# Design review: a minibinder for a bacterial integron cassette protein

Target, a bacterial integron cassette protein: MKSEQLGKDTSVRVLGVNPLGLWLLADNEEHFLSFEEFPWFQSAPVKAVFNVEKQGRSGFCWPDLDVDLTLDGIKNPDKYPLKAKH

Starting binder: SPPSEAQLQASAEEALAESRRRAGEARSRLDLLDIINAITLDVLESRGIRATTRTVNEVARRVRRELFQ

Modelled complex:
């Protein structure tokens, strides 16, 4: 079956959003990113939220939002305090 | 303080049982993920366990691994 994702790293994608946050598929595992923990996404355009790219070995970038996260930061936000937006 | 392994496992078992009962409510895979996450939050709250991102993710991950086998 042919992939619909042209030129994108298929190991990462946003699966969807709900009123509380977004679901990210990374390294074959689903991760929920709540708006409470990751507030940059809450007021973002939907197209921008869905535009995620792999960044390095364990990082992710939302270029339209200028947001950079690591897998460890997503799993353990208290361990890596989030920096304020510019 | 972080929950013990026993608390995590008991929470996962309870959330799994409820997820199995409610799986038929899901309209899609994404909807099922949302339902499991909601059930996980409810279970942790009922057990007096702080529902941090780490704890919710770990319990829900255990549920998904068993449910999606």
């Amino acid at each position: 079956m042919k992939s619909e994702q042209l030129g994108k790293d298929t190991s990462v994608r946003v699966l969807g959003v709900n009123p509380l946050g977004l679901w990210l598929l990374a390294d074959n595992e689903e991760h929920f990113l709540s708006f409470e923990e990751f507030p940059w996404f809450q007021s973002a355009p939907v197209k921008a939220v869905f535009n995620v790219e792999k960044q390095g070995r364990s990082g992710f970038c939302w270029p339209d939002l200028d947001v950079d996260l690591t897998l460890d930061g997503i799993k353990n936000p208290d361990k890596y305090p989030l920096k304020a937006k510019h | 303080s972080p929950p013990s392994e026993a608390q995590l496992q008991a929470s996962a078992e309870e959330a799994l049982a409820e997820s199995r009962r409610r799986a038929g409510e899901a309209r899609s895979r994404l909807d099922l993920l949302d339902i499991i996450n909601a059930i996980t939050l409810d279970v942790l709250e009922s057990r007096g366990i702080r529902a941090t991102t780490r704890t919710v993710n770990e319990v829900a991950r255990r549920v998904r691994r068993e449910l999606f086998q």

All structures and outcomes here were predicted by computer, and none was checked by experiment.

## Mutant 1

The binder carrying L33→M, D34→Y and T53→R was flagged as far down in predicted affinity from the start, which remained the working design. Binder L33 had rested against target W23 and E30, D34 had hydrogen-bonded to target N18 and W23, and T53 had touched target P77. The longer replacements may have crowded these sites, but the mutant could not be placed reliably enough to tell.

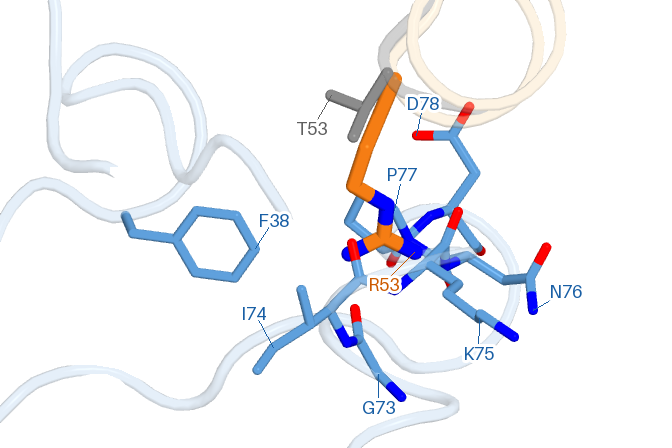
Binder T53→R, overlaid on the earlier pose near target F38 and P77, with the old side chain gray, the new one orange and target residues blue. In every panel, a dashed line is a polar contact in that particular model; the text counts only contacts that most of the models share.

## Mutant 2

With L30→I, D34→N and N37→L swapped in, the design ended up a weaker predicted binder. Binder L30 had covered target L15, G16 and W23, with binder D34 and N37 meeting the same tryptophan. Isoleucine kept position 30 hydrophobic and asparagine could still form hydrogen bonds, so, without a dependable pose, the loss had no evident cause.

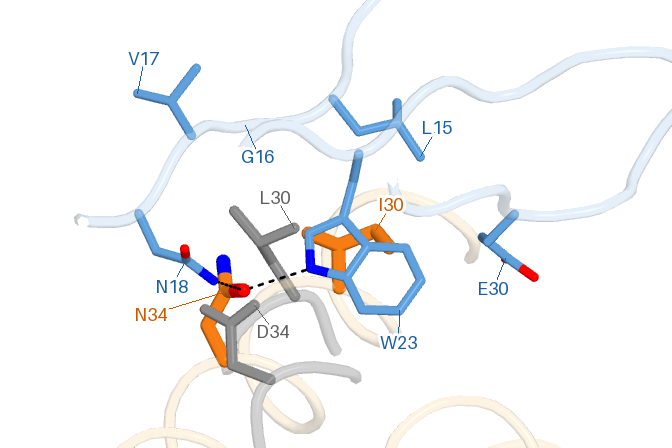
Binder L30→I and D34→N beside target L15, G16, N18 and W23.

## Mutant 3

For the L30→Q, L33→H and R54→N mutant, binding was expected to be weaker than the working design's. Both binder leucines had lain against target W23, and R54 had hydrogen-bonded to target N76. More polar side chains may have covered the ring less well, or asparagine may have lacked arginine's reach. The new contacts were uncertain.

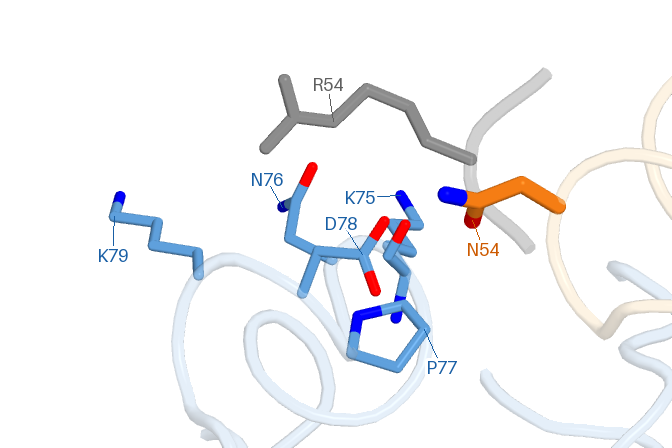
Binder R54→N near target K75, N76 and P77.

## Mutant 4

Swapped into the working design, Q7→E, L30→I and D34→N impaired modelled binding. Binder Q7, in the first helix, had made no lasting contact, while L30 and D34 in the second had both met target W23. Mutant 2 shared the latter two edits, but neither mutant isolated them, and no trustworthy pose emerged to explain such conservative changes.

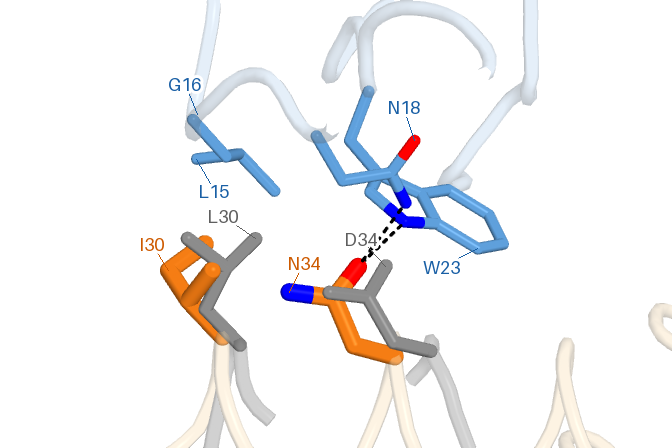
Binder L30→I and D34→N with target L15, G16, N18 and W23.

## Mutant 5

L30→T, L33→Y and R54→D greatly weakened predicted binding and left the binder's placement unresolved. Threonine offered less hydrophobic surface than the leucine that had covered target L15, G16 and W23, and tyrosine added bulk where binder L33 had met target W23 and E30. Aspartate shortened the side chain that had reached target N76 and reversed its charge. Any of these could have contributed.

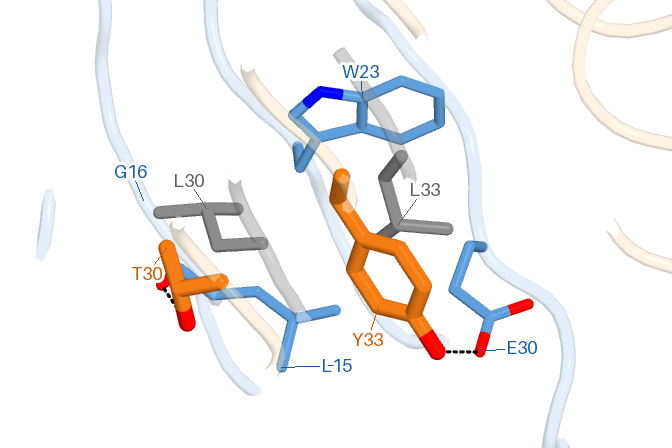
Binder L33→Y and L30→T beside target L15, G16, W23 and E30.

## Mutant 6

The combination of L30→N, L33→N and T53→D registered a steep fall in computed affinity, with no reliable pose. Two small amides replaced the leucines around target W23, plausibly stripping hydrophobic cover from its ring. Binder position 53 also acquired a charge where threonine had touched target P77, so the loss could not be assigned to one site.

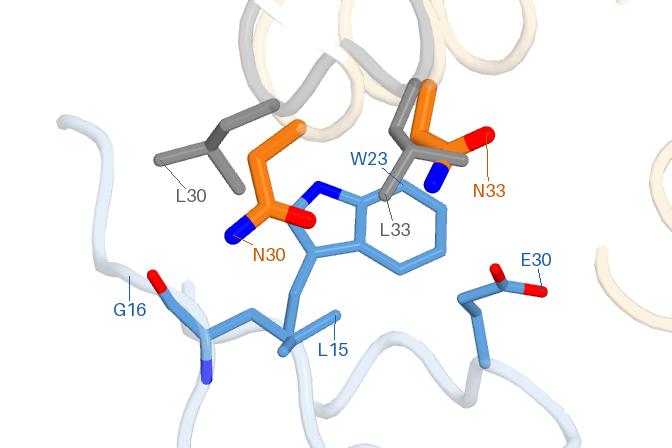
Binder L30→N and L33→N, overlaid on the earlier pose by target L15, W23 and E30.

## Mutant 7

Once R29→T, D34→S and N57→F went in, the binder came out much weaker in the prediction. Binder R29 had only grazed target E30, and N57 had brushed target F32, I74 and K75. Serine may have been too short to keep aspartate's hydrogen bonds to target N18 and W23, or phenylalanine too bulky for its site. The structure was too uncertain to decide.

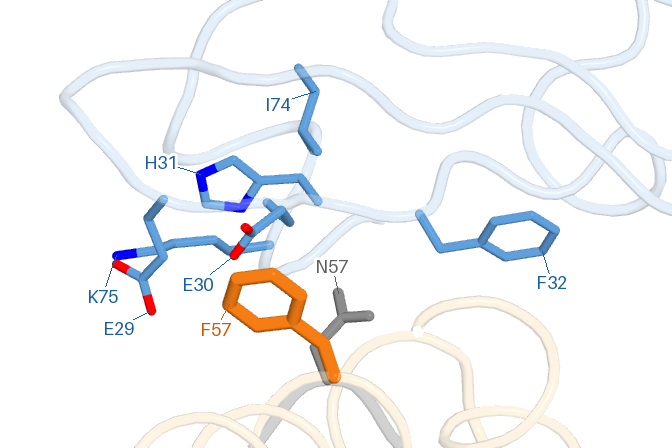
Binder N57→F, overlaid on the earlier pose near target H31, F32, I74 and K75.

## Mutant 8

With L33→M, N37→I and T55→I, binding was expected to fall below the working design's. Binder L33 and N37 had both leaned on target W23, whereas T55 had no regular partner. All three replacements were hydrophobic, so that property alone was apparently insufficient. Shape may have mattered, although no clear pose showed how.

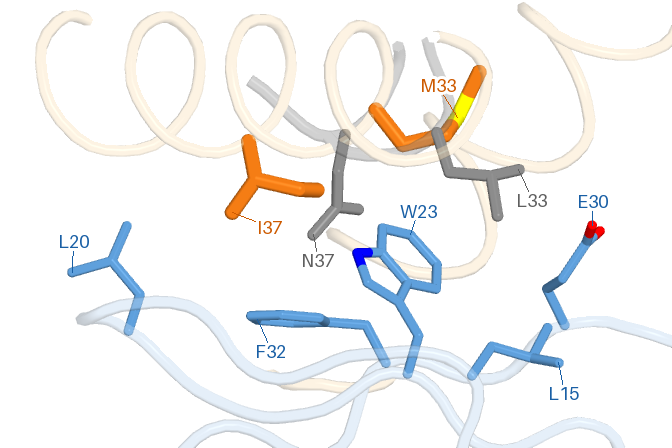
Binder L33→M and N37→I beside target W23, E30 and F32.

## Mutant 9

Introduced into the working design, L30→I, L33→V and T53→K severely impaired predicted binding. Valine shortened the side chain that had spanned target W23 and E30, and lysine put a long, charged group where threonine had met target P77. Either could have spoiled the fit, but the mutant's contacts could not be established.

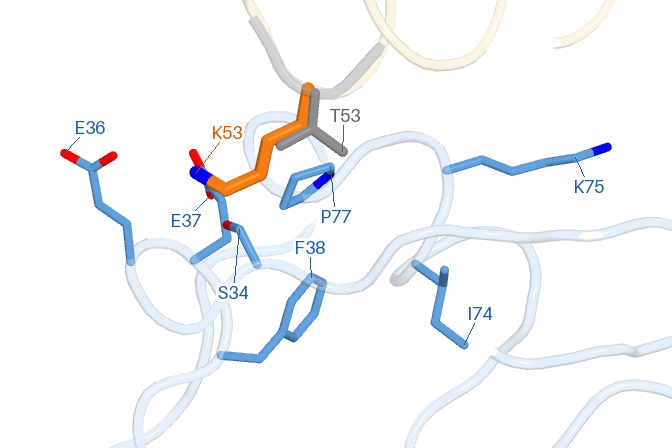
Binder T53→K, overlaid on the earlier pose near target E37, F38 and P77.

## Mutant 10

L8→I, L30→E and R65→A left predicted binding about unchanged, and the edits were not kept. Binder position 8 stayed out of contact, and position 65 lost a faint touch on target E29. The new glutamate at binder position 30 gave up leucine's hydrophobic patch for a salt bridge with target R13, and the pose shifted.

Binder L41 now met target F32, binder R50 paired with target E36, and binder T53 hydrogen-bonded to the backbone of target S34. In exchange, binder L33 left target W23, and D34 lost its hydrogen bonds to target N18 and W23. The gains and losses appeared to cancel.

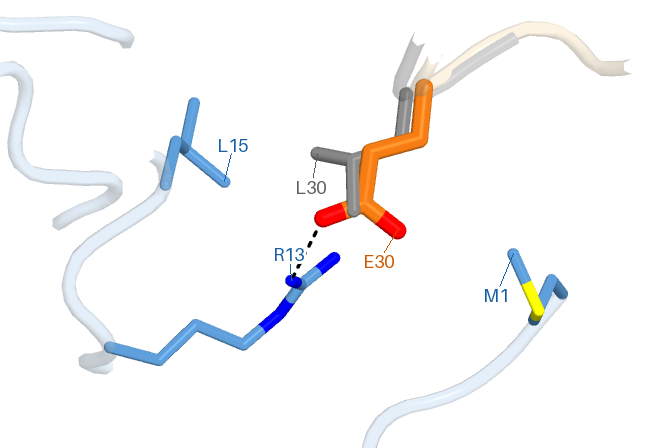
Binder L30→E near target M1, R13 and L15, with the old binder overlaid on the new pose.

## Mutant 11

The E25→R, D34→N and F68→L mutant was marked down in predicted affinity. Of the original binder residues, only D34 had steadily engaged the target, at N18 and W23. Its edit removed a charge while preserving size, and the others might have affected the binder's own helices. With the placement in doubt, the contacts did not explain the result.

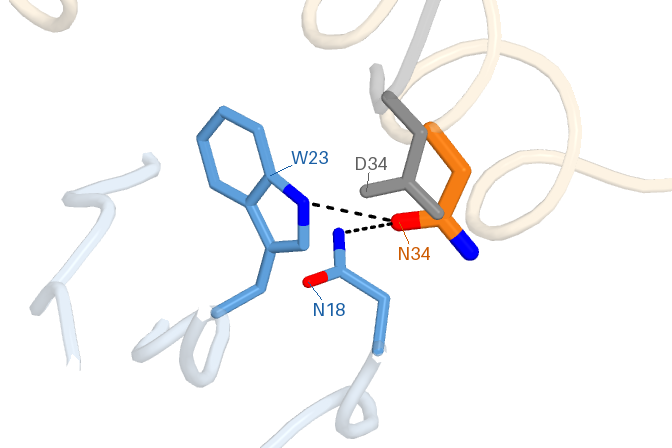
Binder D34→N beside target N18 and W23.

## Mutant 12

Swapping in D34→S, R54→S and N57→F gave a weaker modelled binder with no settled pose. The serines shortened side chains that had hydrogen-bonded to target N18, W23 and N76, possibly putting those partners out of reach. As in mutant 7, phenylalanine near target F32 came alongside D34→S, so their effects could not be separated.

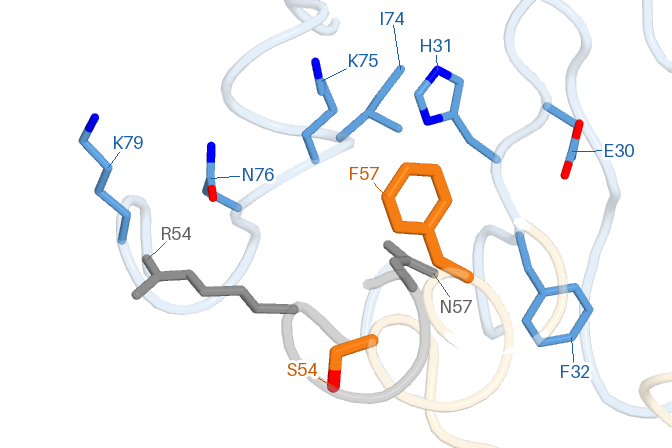
Binder N57→F and R54→S near target F32, I74, K75 and N76.

## Mutant 13

For L33→Y, N37→S and R61→Y, the expectation was weaker binding than the working design's. Around target W23, binder position 33 grew and position 37 shrank, perhaps making a less complementary surface. Binder R61 had lain against target E29, and tyrosine removed the positive charge beside that acid. No firm pose supported either explanation over the other.

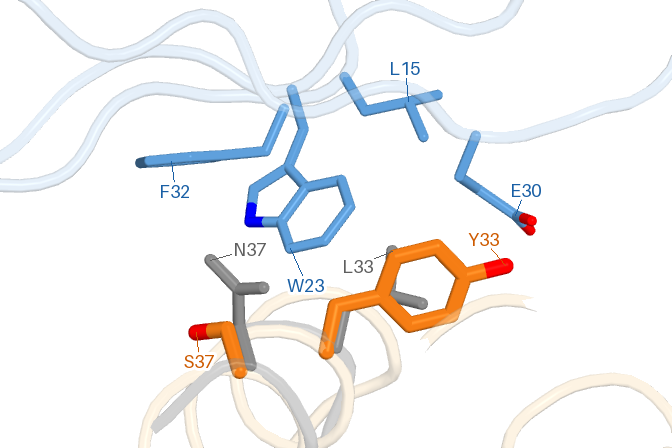
Binder L33→Y and N37→S, overlaid on the earlier pose by target W23, E30 and F32.

## Mutant 14

Placed in the working design, R29→N, L30→Y and N37→A reduced computed binding. Binder R29 had made only glancing contact with target E30. Tyrosine may have been too large for leucine's place over target L15 and G16, and alanine offered little to set against target W23. The new arrangement remained undetermined.

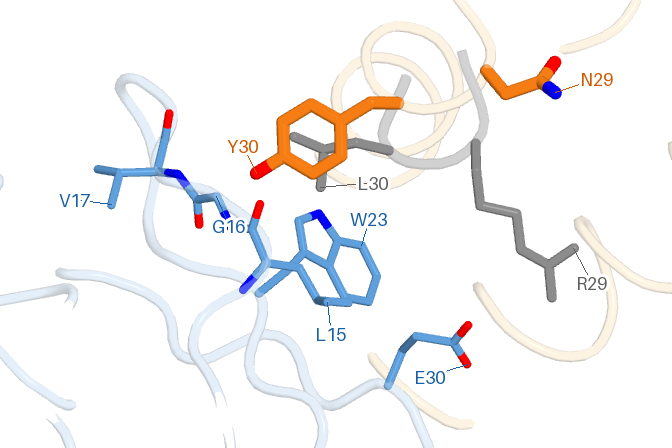
Binder L30→Y and R29→N beside target L15, G16, W23 and E30.

## Mutant 15

R29→Y, D34→N and L41→Y strengthened predicted binding, and all three were carried into the new working design. Binder Y29 hydrogen-bonded to target E30, which arginine had hardly reached. Binder N34 kept the hydrogen bonds to target N18 and W23, while Y41, like the leucine before it, had no steady partner. The unedited binder N57 gained a hydrogen bond to the backbone of target F32.

The added bonds plausibly helped, though no edit was isolated. D34→N had also appeared in weaker mutants 2, 4 and 11, suggesting that the accompanying edits mattered.

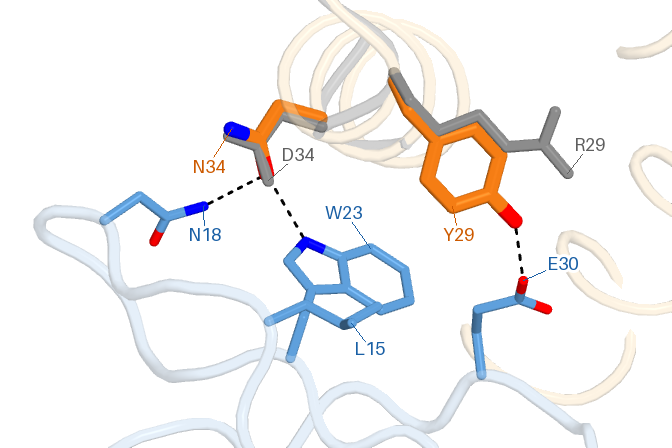
Binder D34→N and R29→Y beside target N18, W23 and E30.

## Mutant 16

The mutant adding L33→R, R54→F and R65→E was flagged as far below the new working design in predicted affinity. Arginine put a charge where leucine had covered target W23, phenylalanine could not keep the side-chain hydrogen bond to target N76, and glutamate brought a like charge near target E29. Each was a plausible cost, but no reliable complex emerged.

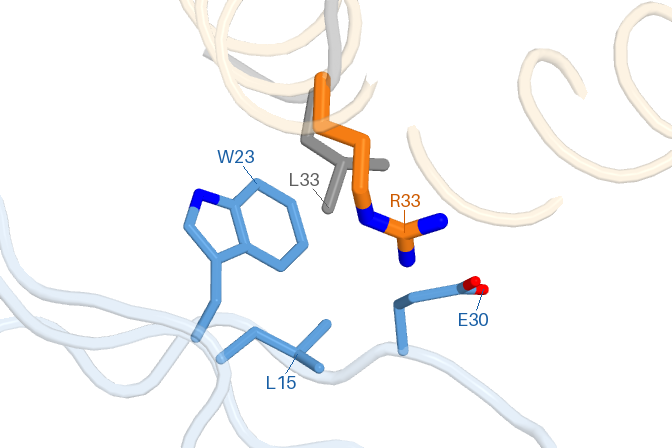
Binder L33→R, overlaid on the earlier pose near target L15, W23 and E30.

## Mutant 17

With R54→Y, N57→L and R64→H swapped in, the design ended up a far weaker predicted binder of uncertain placement. Binder R54 had hydrogen-bonded to target N76, and N57 to the backbone of target F32. Binder R64 had held target E30 by both its backbone and its charge. Leucine's side chain could not hydrogen-bond, and histidine was shorter and mostly neutral, so the third helix probably lost polar anchoring.

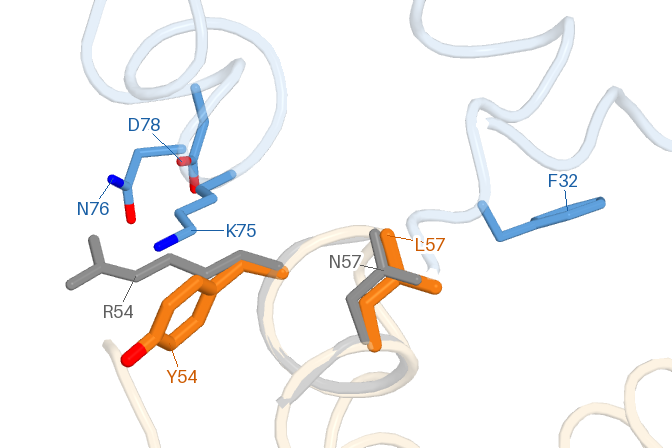
Binder N57→L and R54→Y, overlaid on the earlier pose near target F32, K75 and N76.

## Mutant 18

For the E13→R, L30→I and N37→V mutant, binding was expected to be far stronger than the working design's, and all three edits were kept. Binder position 13 made no steady contact before or after. Binder I30 retained leucine's contacts with target L15, G16 and W23, while V37 met target F32 as well as W23.

Elsewhere, binder Y41 settled against target L20 and F32, and binder T53 against target F38, although binder R61 no longer lay against target E29. A compact hydrophobic valine may have suited the two aromatic rings and helped the helix seat, but the gain belonged to the edits together. L30→I had also appeared in weaker mutants 2, 4 and 9.

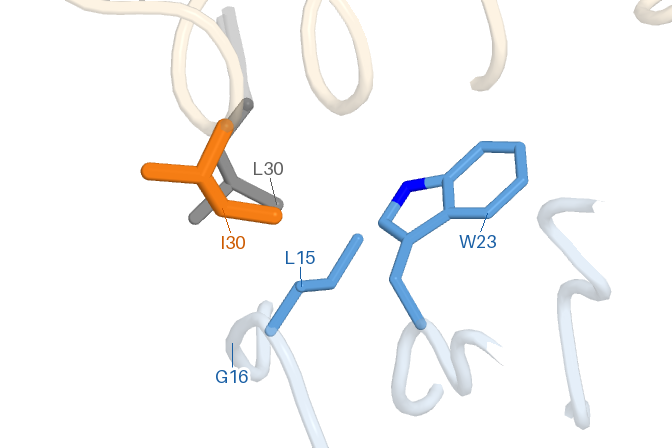
Binder L30→I beside target L15, G16 and W23.

## The final design and what the target wanted

Mutant 18 was the best design overall, predicted to bind far more strongly than the start. It carried E13→R, R29→Y, L30→I, D34→N, N37→V and L41→Y.

Final binder: SPPSEAQLQASAREALAESRRRAGEARSYIDLLNIIVAITYDVLESRGIRATTRTVNEVARRVRRELFQ

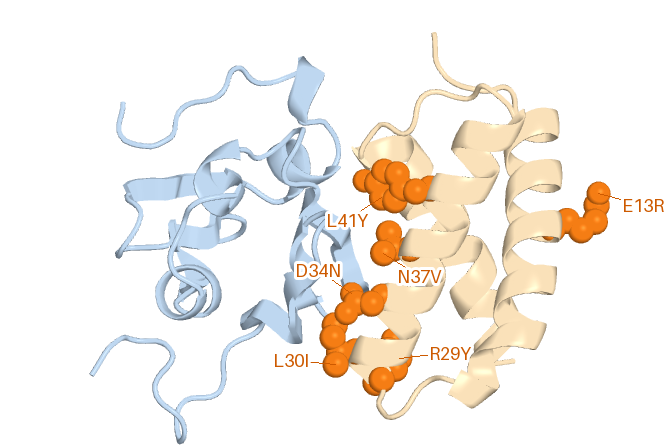
The whole final complex, with the target pale blue, the binder pale orange and side chains that differ from the start as orange spheres.

The predictions favored a hydrophobic face on the binder's second helix, centered on target W23. Binder I30 also covered target L15 and G16, L33 reached target E30, and V37 met target F32, with Y41 extending the patch to target L20. Hydrogen-bonding side chains bordered this face: binder Y29 for target E30, and binder N34 for target N18 and W23.

On the third helix, they favored the original polar residues. The small binder T53 hydrogen-bonded to target E37 while touching target F38 and P77. Binder R54 bonded to target N76, and binder N57 to the backbone of target F32. The long, positive binder R61 and R64 formed salt bridges with target E29 and E30, respectively.

The predictions disfavored combinations that replaced binder L33, R54 or N57, put a charge at position 53, or placed serine or tyrosine at position 34. Polar residues at binder position 30 accompanied losses, except for glutamate, which broke even in a shifted pose. Since every edit came with others, these were cautions about combinations rather than verdicts on single residues.